The surface this binder covers is a leucine-rich patch on a nodulation protein from Hyphomicrobiales. It is formed mainly by a helix near the target's N-terminus and by a helix and loop much later in the chain, with charged side chains around the rim.

Target sequence: MLQLQKTPRLQERLVELLLGSELVLKGSSWGRGALLGHDPHRAALLAGGIWHARSVLKLVSKHDLAPLIGNIGAEAHAFAIRHVSSAVETQLIVDPEQLSQRIAHDGYACLGAFLKRASELDRTRVLLCLPVGTAAESPAAEHHKAAGQLMSLVMTHLAAETRPA

The binder is a helical miniprotein of 82 residues that meets this patch with its first, second and fourth helices and its C-terminal loop.

Starting binder sequence: SESELEKLLKKVLYHAKKNPDVYKYVKETAEKLIDEVEKSIKNSKKSKEKKKQIQKLKKFWDEDPESLVKALWLFAEIFDED

Co-folded model of the target and the binder:
């Protein structure tokens, strides 16, 4: 066994300090604090699905559903339908690729608005787990208005998966 | 190819350039790491030399986010070899 480190100790410690993990788990998600360790991309898609749930409900053909589910996942699709009464967007988007892009955009914006309620430390740590340039960096007033309700539903959903059956 | 730290530091630089609170957070993180390293080298034969290296690196990180991130990368690289 060679003495050379594959993951140097100080590099590992710096990652841990920046992301707030006392344990560095190889291959694991780095979402922390405000999301209770859940994947911030997954949380964003769940929120964006609700935001656009009226449009999601209208896409019923296999031709439309396959690309939508391929882009946002079956979970976000089902979650949006379950919570259509909480939808925010009233304008229908009929193209499944455009709808997927708007779901991601408005979902990230809702997450970003929710993160403004967390400490700057917790917010920074979640943002470092996301790609740069997402709408989580610049939510609009409409996202701030809805984020509390939508993210409450998302967090309740995610918490149910971590409880023993 | 690119290490986990390199990917993370690119994101750190991006956010610190746009948000002074992130820049402040990264400075505080750098100070914590430095404190931990200084405690670990306290009884080292090379303690004096390593403290001089630390002071040289610290001069860069109050200049701007880019200098801070470069100094952190160099710090981790240099001190991991010892």
């Amino acid at each position: 066994m060679l003495q050379l480190q594959k993951t140097p100790r100080l590099q590992e410690r710096l990652v841990e300090l920046l992301l707030g993990s006392e344990l560095v788990l190889k291959g694991s998600s780095w979402g922390r604090g405000a999301l209770l360790g859940h994947d911030p991309h997954r949380a964003a898609l769940l929120a964006g699905g609700i935001w656009h749930a009226r449009s999601v409900l209208k896409l019923v053909s296999k031709h439309d559903l396959a690309p939508l589910i391929g882009n946002i996942g079956a979970e976000a699709h089902a979650f949006a339908i379950r919570h259509v009464s909480s939808a925010v967007e009233t304008q229908l988007i009929v193209d499944p690729e455009q709808l997927s892009q708007r779901i991601a955009h408005d979902g990230y914006a809702c997450l970003g608005a929710f993160l403004k309620r967390a400490s700057e430390l917790d917010r920074t740590r979640v943002l470092l787990c996301l790609p740069v340039g997402t709408a989580a960096e610049s939510p609009a007033a409409e996202h701030h208005k809805a984020a509390g309700q939508l993210m409450s539903l998302v967090m309740t959903h995610l918490a149910a998966e971590t409880r023993p059956a | 190819s690119e290490s986990e730290l390199e990917k993370l530091l690119k994101k750190v630089l991006y956010h610190a350039k746009k948000n002074p609170d992130v820049y402040k957070y990264v400075k505080e993180t750098a100070e914590k790491l430095i404190d931990e390293v200084e405690k670990s080298i306290k009884n080292s034969k090379k303690s004096k030399e390593k403290k001089k290296q630390i002071q040289k690196l610290k001069k860069f990180w109050d200049e701007d986010p880019e200098s801070l991130v470069k100094a952190l990368w160099l710090f981790a690289e240099i001190f991991d070899e010892d």

All structures and changes in binding described here are computed predictions, not measurements. Mutations are always in the binder, and each mutant is compared with its parent, the best design up to that point.

Q: Would you expect L8->W to loosen the binder's hold on the target?

A: Yes, the predicted hold is far looser, and the parent stays. Binder L8, in the first helix, nestles among target V15, L18, L19 and L128. Tryptophan reaches target Q11 and L14 and hydrogen-bonds to the L128 backbone, but leaves L19. The binder shifts, and its L5 and V12 lose hydrophobic contacts, suggesting that the ring is too bulky here.

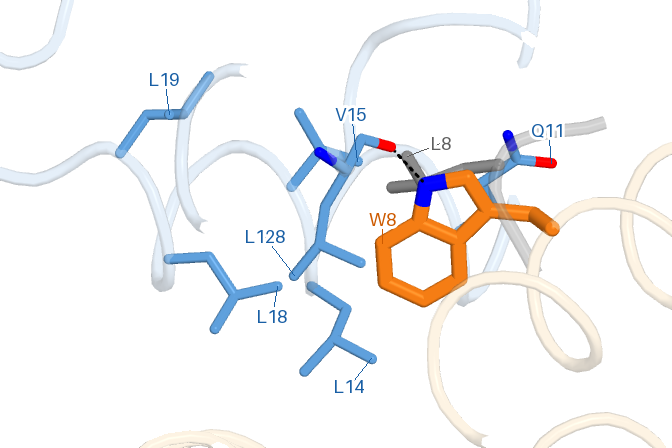
L8->W, with the old side chain in gray, the new one in orange, and target Q11, L14, V15, L18, L19 and L128 in blue. Only one of the repeated predictions is pictured each time, with dashes for its possible hydrogen bonds; the text follows the consensus of the predictions, so the two can differ.

Q: How does S3->N rate as a change to binding?

A: Neutral, according to the prediction, so it is not kept. Binder S3, in the N-terminal loop, has no lasting contact with the target, and asparagine only grazes target Q11. There seems little to gain or lose from this polar swap.

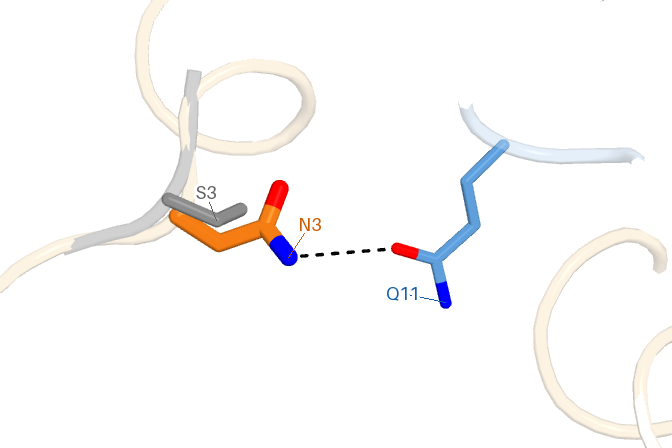
S3->N with target Q11.

Q: Does V12->I/T29->I weaken binding?

A: Yes, predicted binding is weaker, and neither mutation is kept. Binder position 12, in the first helix, still meets target L18 and L128, and position 29, in the second, still meets target L17 and L18. However, the binder moves, parting its L8 from target L19 and its V37 from target L10. Added bulk may be responsible, at either position or both.

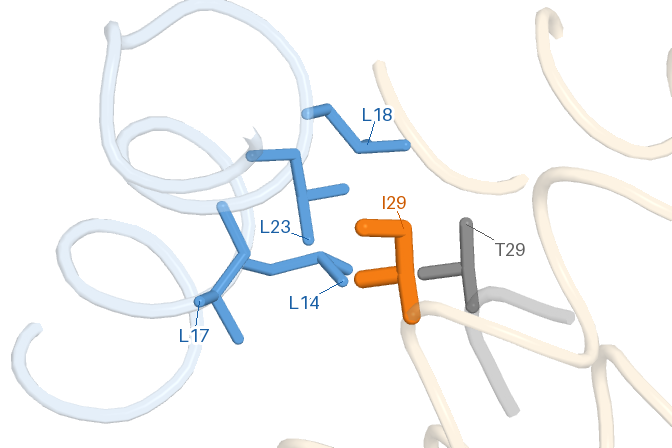
T29->I with target L14, L17, L18 and L23.

Q: Would you expect L5->T to loosen the hold?

A: Yes, the modelled hold loosens, so leucine stays. Binder L5, in the first helix, lies against target Q11, L14 and V15. Threonine hydrogen-bonds to Q11 but misses L14 and V15, and binder A76 also loses touch with target Q11. The polar bond apparently does not repay the lost hydrophobic cover.

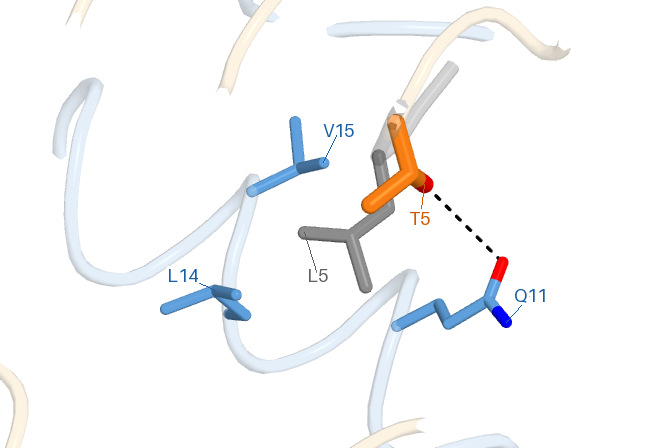
L5->T with target Q11, L14 and V15.

Q: How would you rate K11->W?

A: Very harmful to predicted binding, and it is discarded. Binder K11, in the first helix, rests against target L128 and V132 and hydrogen-bonds to the backbone of L128 and L130. A lysine's flexible chain and charged tip suit the exposed carbonyls at the end of a helix, and a rigid ring is probably a poor substitute. The mutant cannot be placed reliably, so its contacts are unknown.

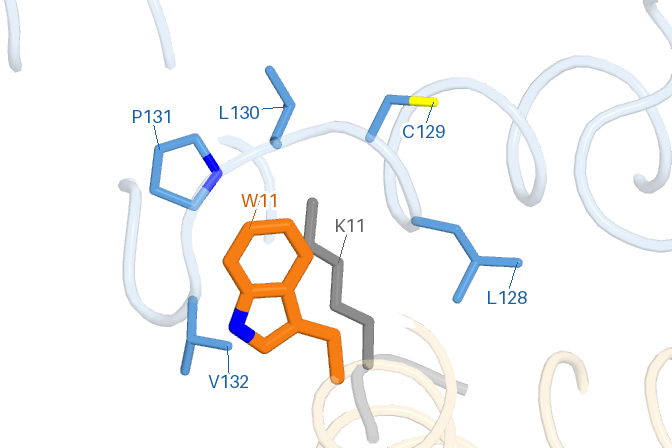
K11->W with target L128, C129, L130, P131 and V132.

Q: Does K11->Q/T29->I weaken binding?

A: Yes, it is predicted to, and the parent stands. Glutamine only brushes target L128, L130 and P131, without the lysine's hydrogen bonds, though binder H15 gains one to the backbone of target L127. Isoleucine keeps threonine's contacts with target L17 and L18. The lost bonds are a plausible cause, but T29->I may contribute.

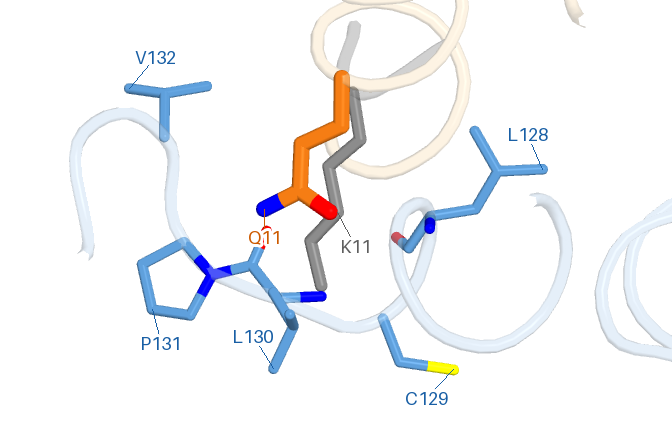
K11->Q with target residues L128 through V132.

Q: Should L8->F/L33->M loosen the binder's grip?

A: Yes, the computed grip is looser, and both are dropped. Phenylalanine keeps the partners of binder L8, while methionine, in the second helix, keeps target L14 and L17 but leaves R13. Binder L5 loses target L14 and V15, and binder V12 loses target L18. The same losses accompany L8->W, hinting that a ring here displaces its neighbours, although the methionine's share is unknown.

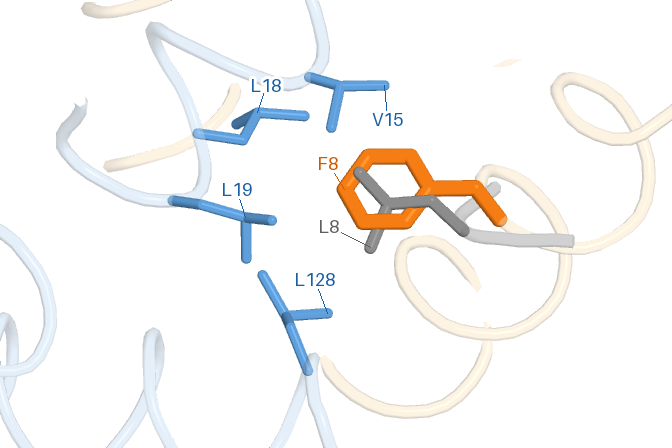
L8->F with target V15, L18, L19 and L128.

Q: How does L5->F/V12->M rate?

A: Harmful in the prediction, so the parent is unchanged. Phenylalanine touches target Q11 and L14 but loses V15, and methionine touches target L18 but loses L128. Binder L8 and A76 also part from target L19 and Q11, respectively. These larger side chains remain hydrophobic, so shape is the likelier problem, at one site or both.

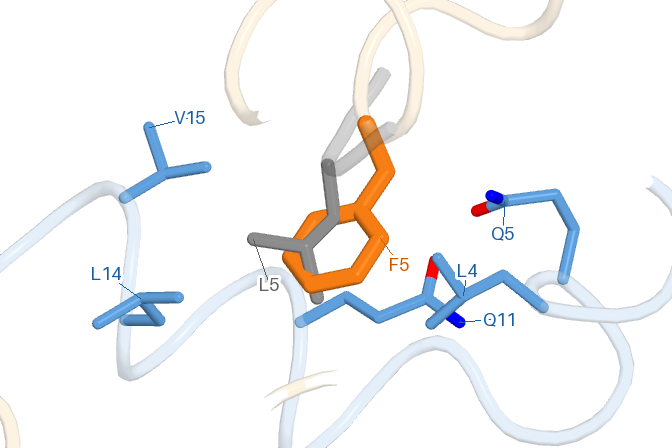
L5->F with target L4, Q5, Q11, L14 and V15.

Q: Does K11->N weaken binding?

A: Yes, modelled binding weakens, and lysine stays. Asparagine preserves the hydrogen bonds to the backbone of target L128 and L130 and the contact with V132, but no longer leans on L128, which binder H15 now touches. Binder L5 loses target L14 and V15, and binder D21 no longer rests against target E120. Hydrogen bonds alone seem insufficient, and lysine's length or charge probably matters too.

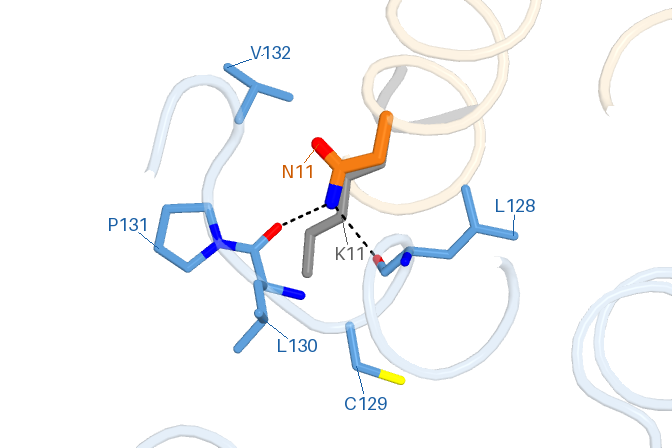
K11->N with target residues L128 through V132.

Q: Would you expect V22->G to loosen the hold?

A: Yes, it is predicted to loosen, so valine remains. Binder V22, in the second helix, sits against target T124, a contact glycine cannot maintain. Binder D80 gains a hydrogen bond to the backbone of target R9, apparently without making up the difference. Glycine may both leave a gap and make the helix less stable.

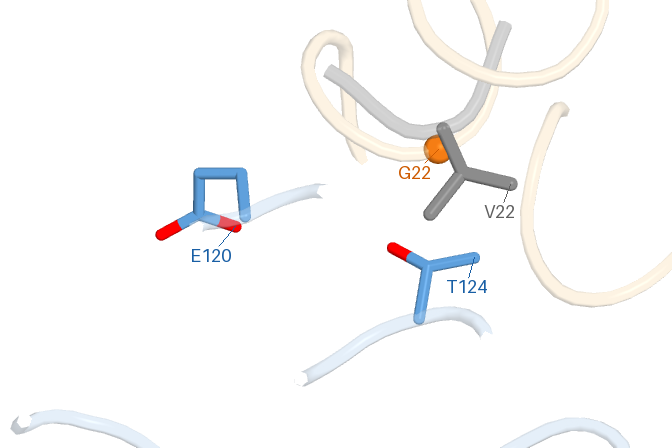
V22->G with target E120 and T124.

Q: How would you rate T29->V?

A: Beneficial to predicted binding, and this mutant becomes the parent. Valine meets target L17 and L18 just as threonine does. It has nearly the same shape, with a methyl in place of the hydroxyl, which probably suits these leucines better without adding bulk. The larger isoleucine appears only alongside other mutations, so its own effect here is unclear.

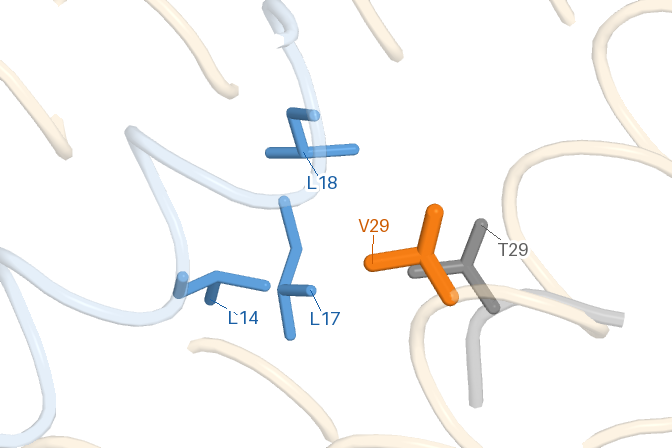
T29->V with target L14, L17 and L18.

Q: Does K11->E/K32->E weaken binding?

A: Yes, predicted binding falls sharply, and neither is kept. In the parent, binder K11 bonds to the backbone of target L128 and L130, while binder K32, in the second helix, touches target L17 near the like-charged R13. The mutant has no dependable placement. Glutamate might suit R13, but it cannot donate hydrogen bonds to carbonyls, making position 11 the likelier, unproven, cause.

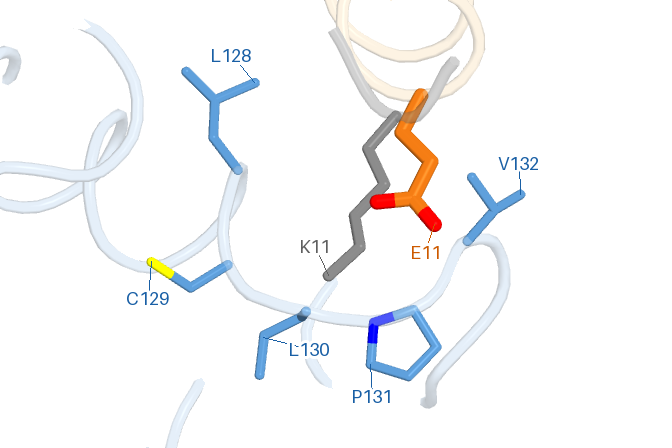
K11->E with target residues L128 through V132.

Q: Would you expect H15->R/E81->L to loosen the grip?

A: Yes, the modelled grip loosens greatly, and both are dropped. Binder H15, in the first helix, touches target L127 and E137. Arginine forms a salt bridge with E137 and hydrogen bonds to the backbone of target L127, L130 and P131. Meanwhile, binder K11 loses its bond to target L130, binder Y14 its bond to target E137, and binder L8 its contact with target L128. Arginine may be competing with its neighbours. Binder position 81, in the terminal loop, stays clear of the target either way, though an indirect effect is possible.

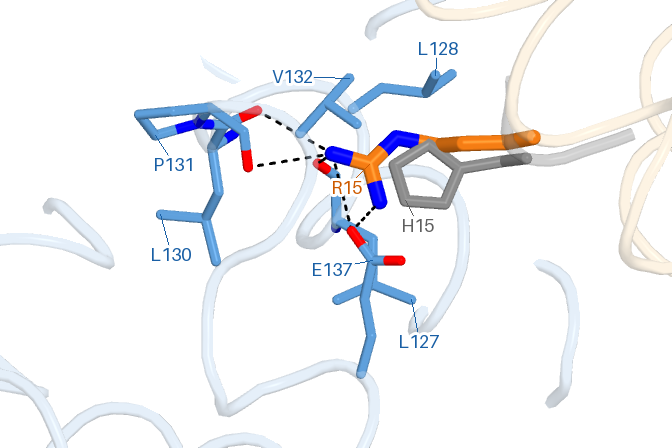
H15->R with target L127, L128, L130, P131, V132 and E137.

Q: How does D21->A/L33->F rate?

A: Beneficial in the prediction, and both join T29->V in the new parent. Alanine, in the second helix, still touches target E120 but removes the negative charge beside it. Phenylalanine keeps target L14 and L17 and trades R13 for L10, while binder L8 loses target L128. Less repulsion and fuller cover of the leucines are both plausible gains, but their effects cannot be separated.

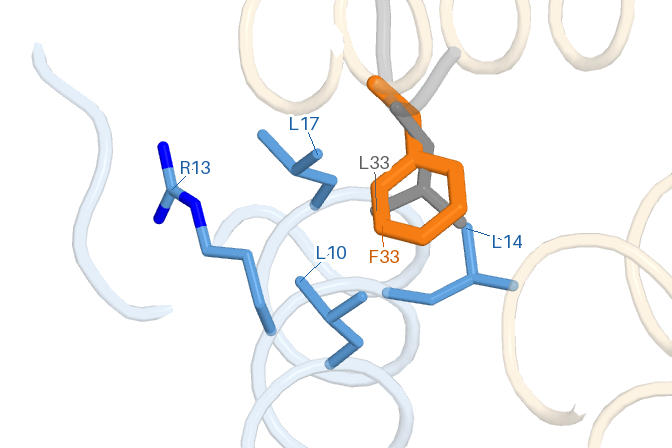
L33->F with target L10, R13, L14 and L17.

Q: Does W73->H weaken binding?

A: No, predicted binding looks unaffected, and the parent stays. Binder W73, in the fourth helix, rests against target Q11. Histidine gives up that contact, while binder F33 picks up target R13. The tryptophan's contact appears dispensable.

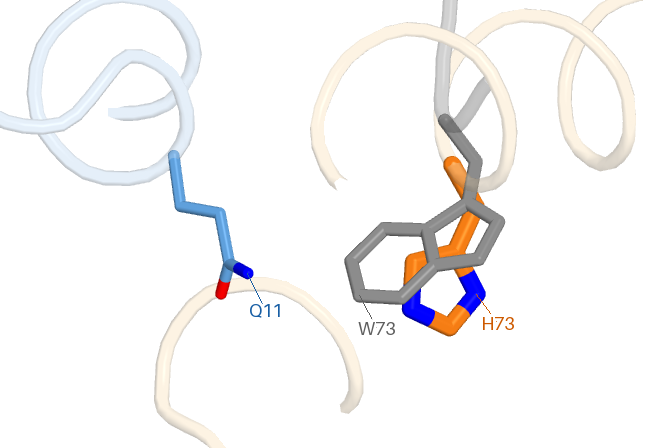
W73->H with target Q11.

Q: Should D80->Q loosen the hold?

A: No, the computed hold is about the same, and the mutation is not adopted. Binder D80, in the terminal loop, touches target P8 and L10 and hydrogen-bonds to the backbone of R9 and L10. Glutamine retains only the P8 contact. The contacts do not explain why this costs so little.

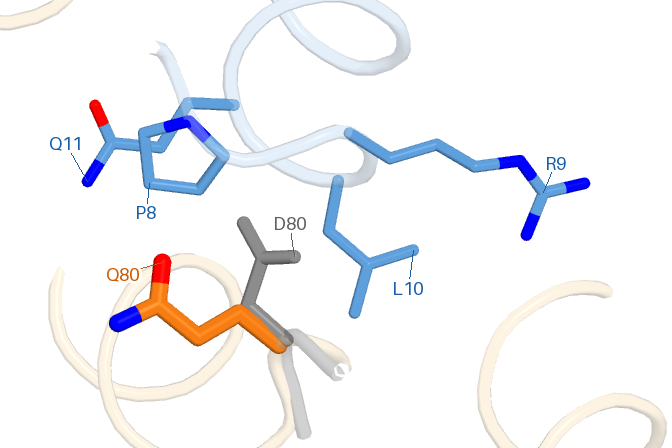
D80->Q with target P8, R9, L10 and Q11.

Q: How would you rate A76->T?

A: Neutral for predicted binding, so alanine stays. Binder A76, in the fourth helix, touches target Q11. Threonine also reaches target L10, and binder F33 gains target R13. There seems to be room for a slightly larger side chain, with no clear reward.

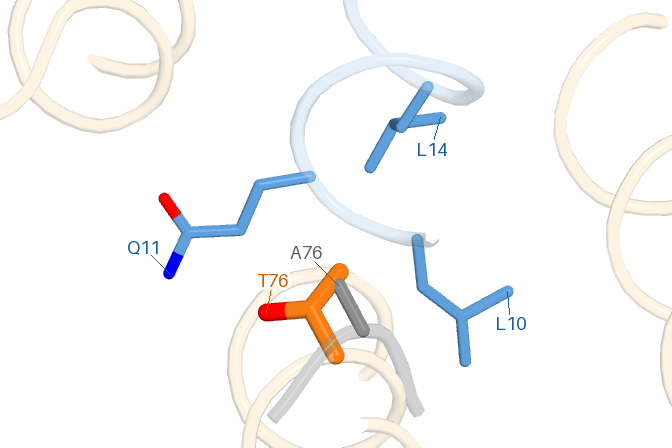
A76->T with target L10, Q11 and L14.

Q: Does K11->E/V22->L weaken binding?

A: Yes, modelled binding is far weaker, and the parent stands. The mutant's placement is too uncertain to show what replaces the bonds from binder K11 to target L128 and L130, or the contact of binder V22 with target T124. Both mutants carrying K11->E fare very badly, suggesting that a negative charge is unwelcome beside these carbonyls, although neither isolates it.

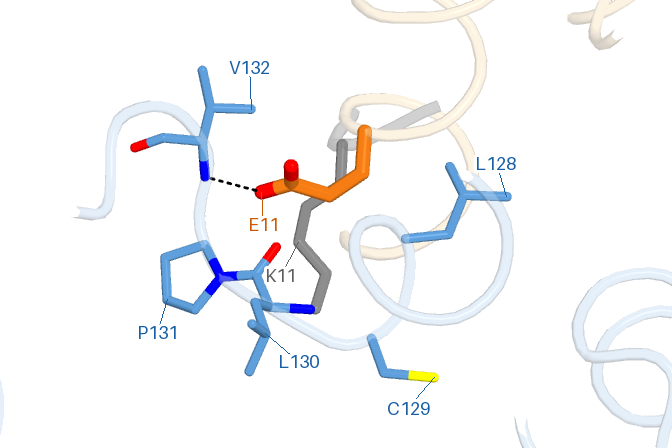
K11->E with target L128, C129, L130, P131 and V132.

The best design overall carries D21->A/T29->V/L33->F. It is predicted to bind better than the starting design, and its interface is modelled with confidence.

Final binder sequence: SESELEKLLKKVLYHAKKNPAVYKYVKEVAEKFIDEVEKSIKNSKKSKEKKKQIQKLKKFWDEDPESLVKALWLFAEIFDED

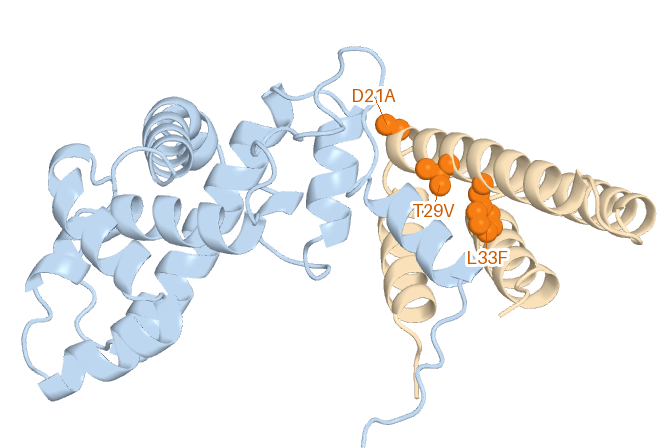
The final complex, with the target in pale blue, the binder in pale orange, and the mutated side chains A21, V29 and F33 as orange spheres.

The predictions favor a binder that covers this target's leucines with closely fitted hydrophobic side chains. On the first helix, that means L5, L8 and V12 facing target L14, V15, L18, L19 and L128. On the second, it means V22 against target T124 and valine over threonine at position 29, against target L17 and L18. Binder A21 beside target E120 and F33 over target L10, L14 and L17 are favored as a pair.

Among polar residues, the predictions most clearly favor binder K11, which reaches the backbone of target L128 and L130: every mutant replacing it fares worse. Binder Y14 and K18 engage target E137, binder Y25 bonds to target R125, and binder E36 pairs with target R13, but these are untested. Binder positions 3, 73, 76 and 80 tolerate the substitutions tried.

The predictions argue against aromatic rings at binder position 8, threonine at 5, glycine at 22 and, especially, tryptophan or glutamate at 11. With less certainty, they discourage extra bulk at positions 5 and 12, and an arginine at 15 whose new bonds may come at its neighbours' expense.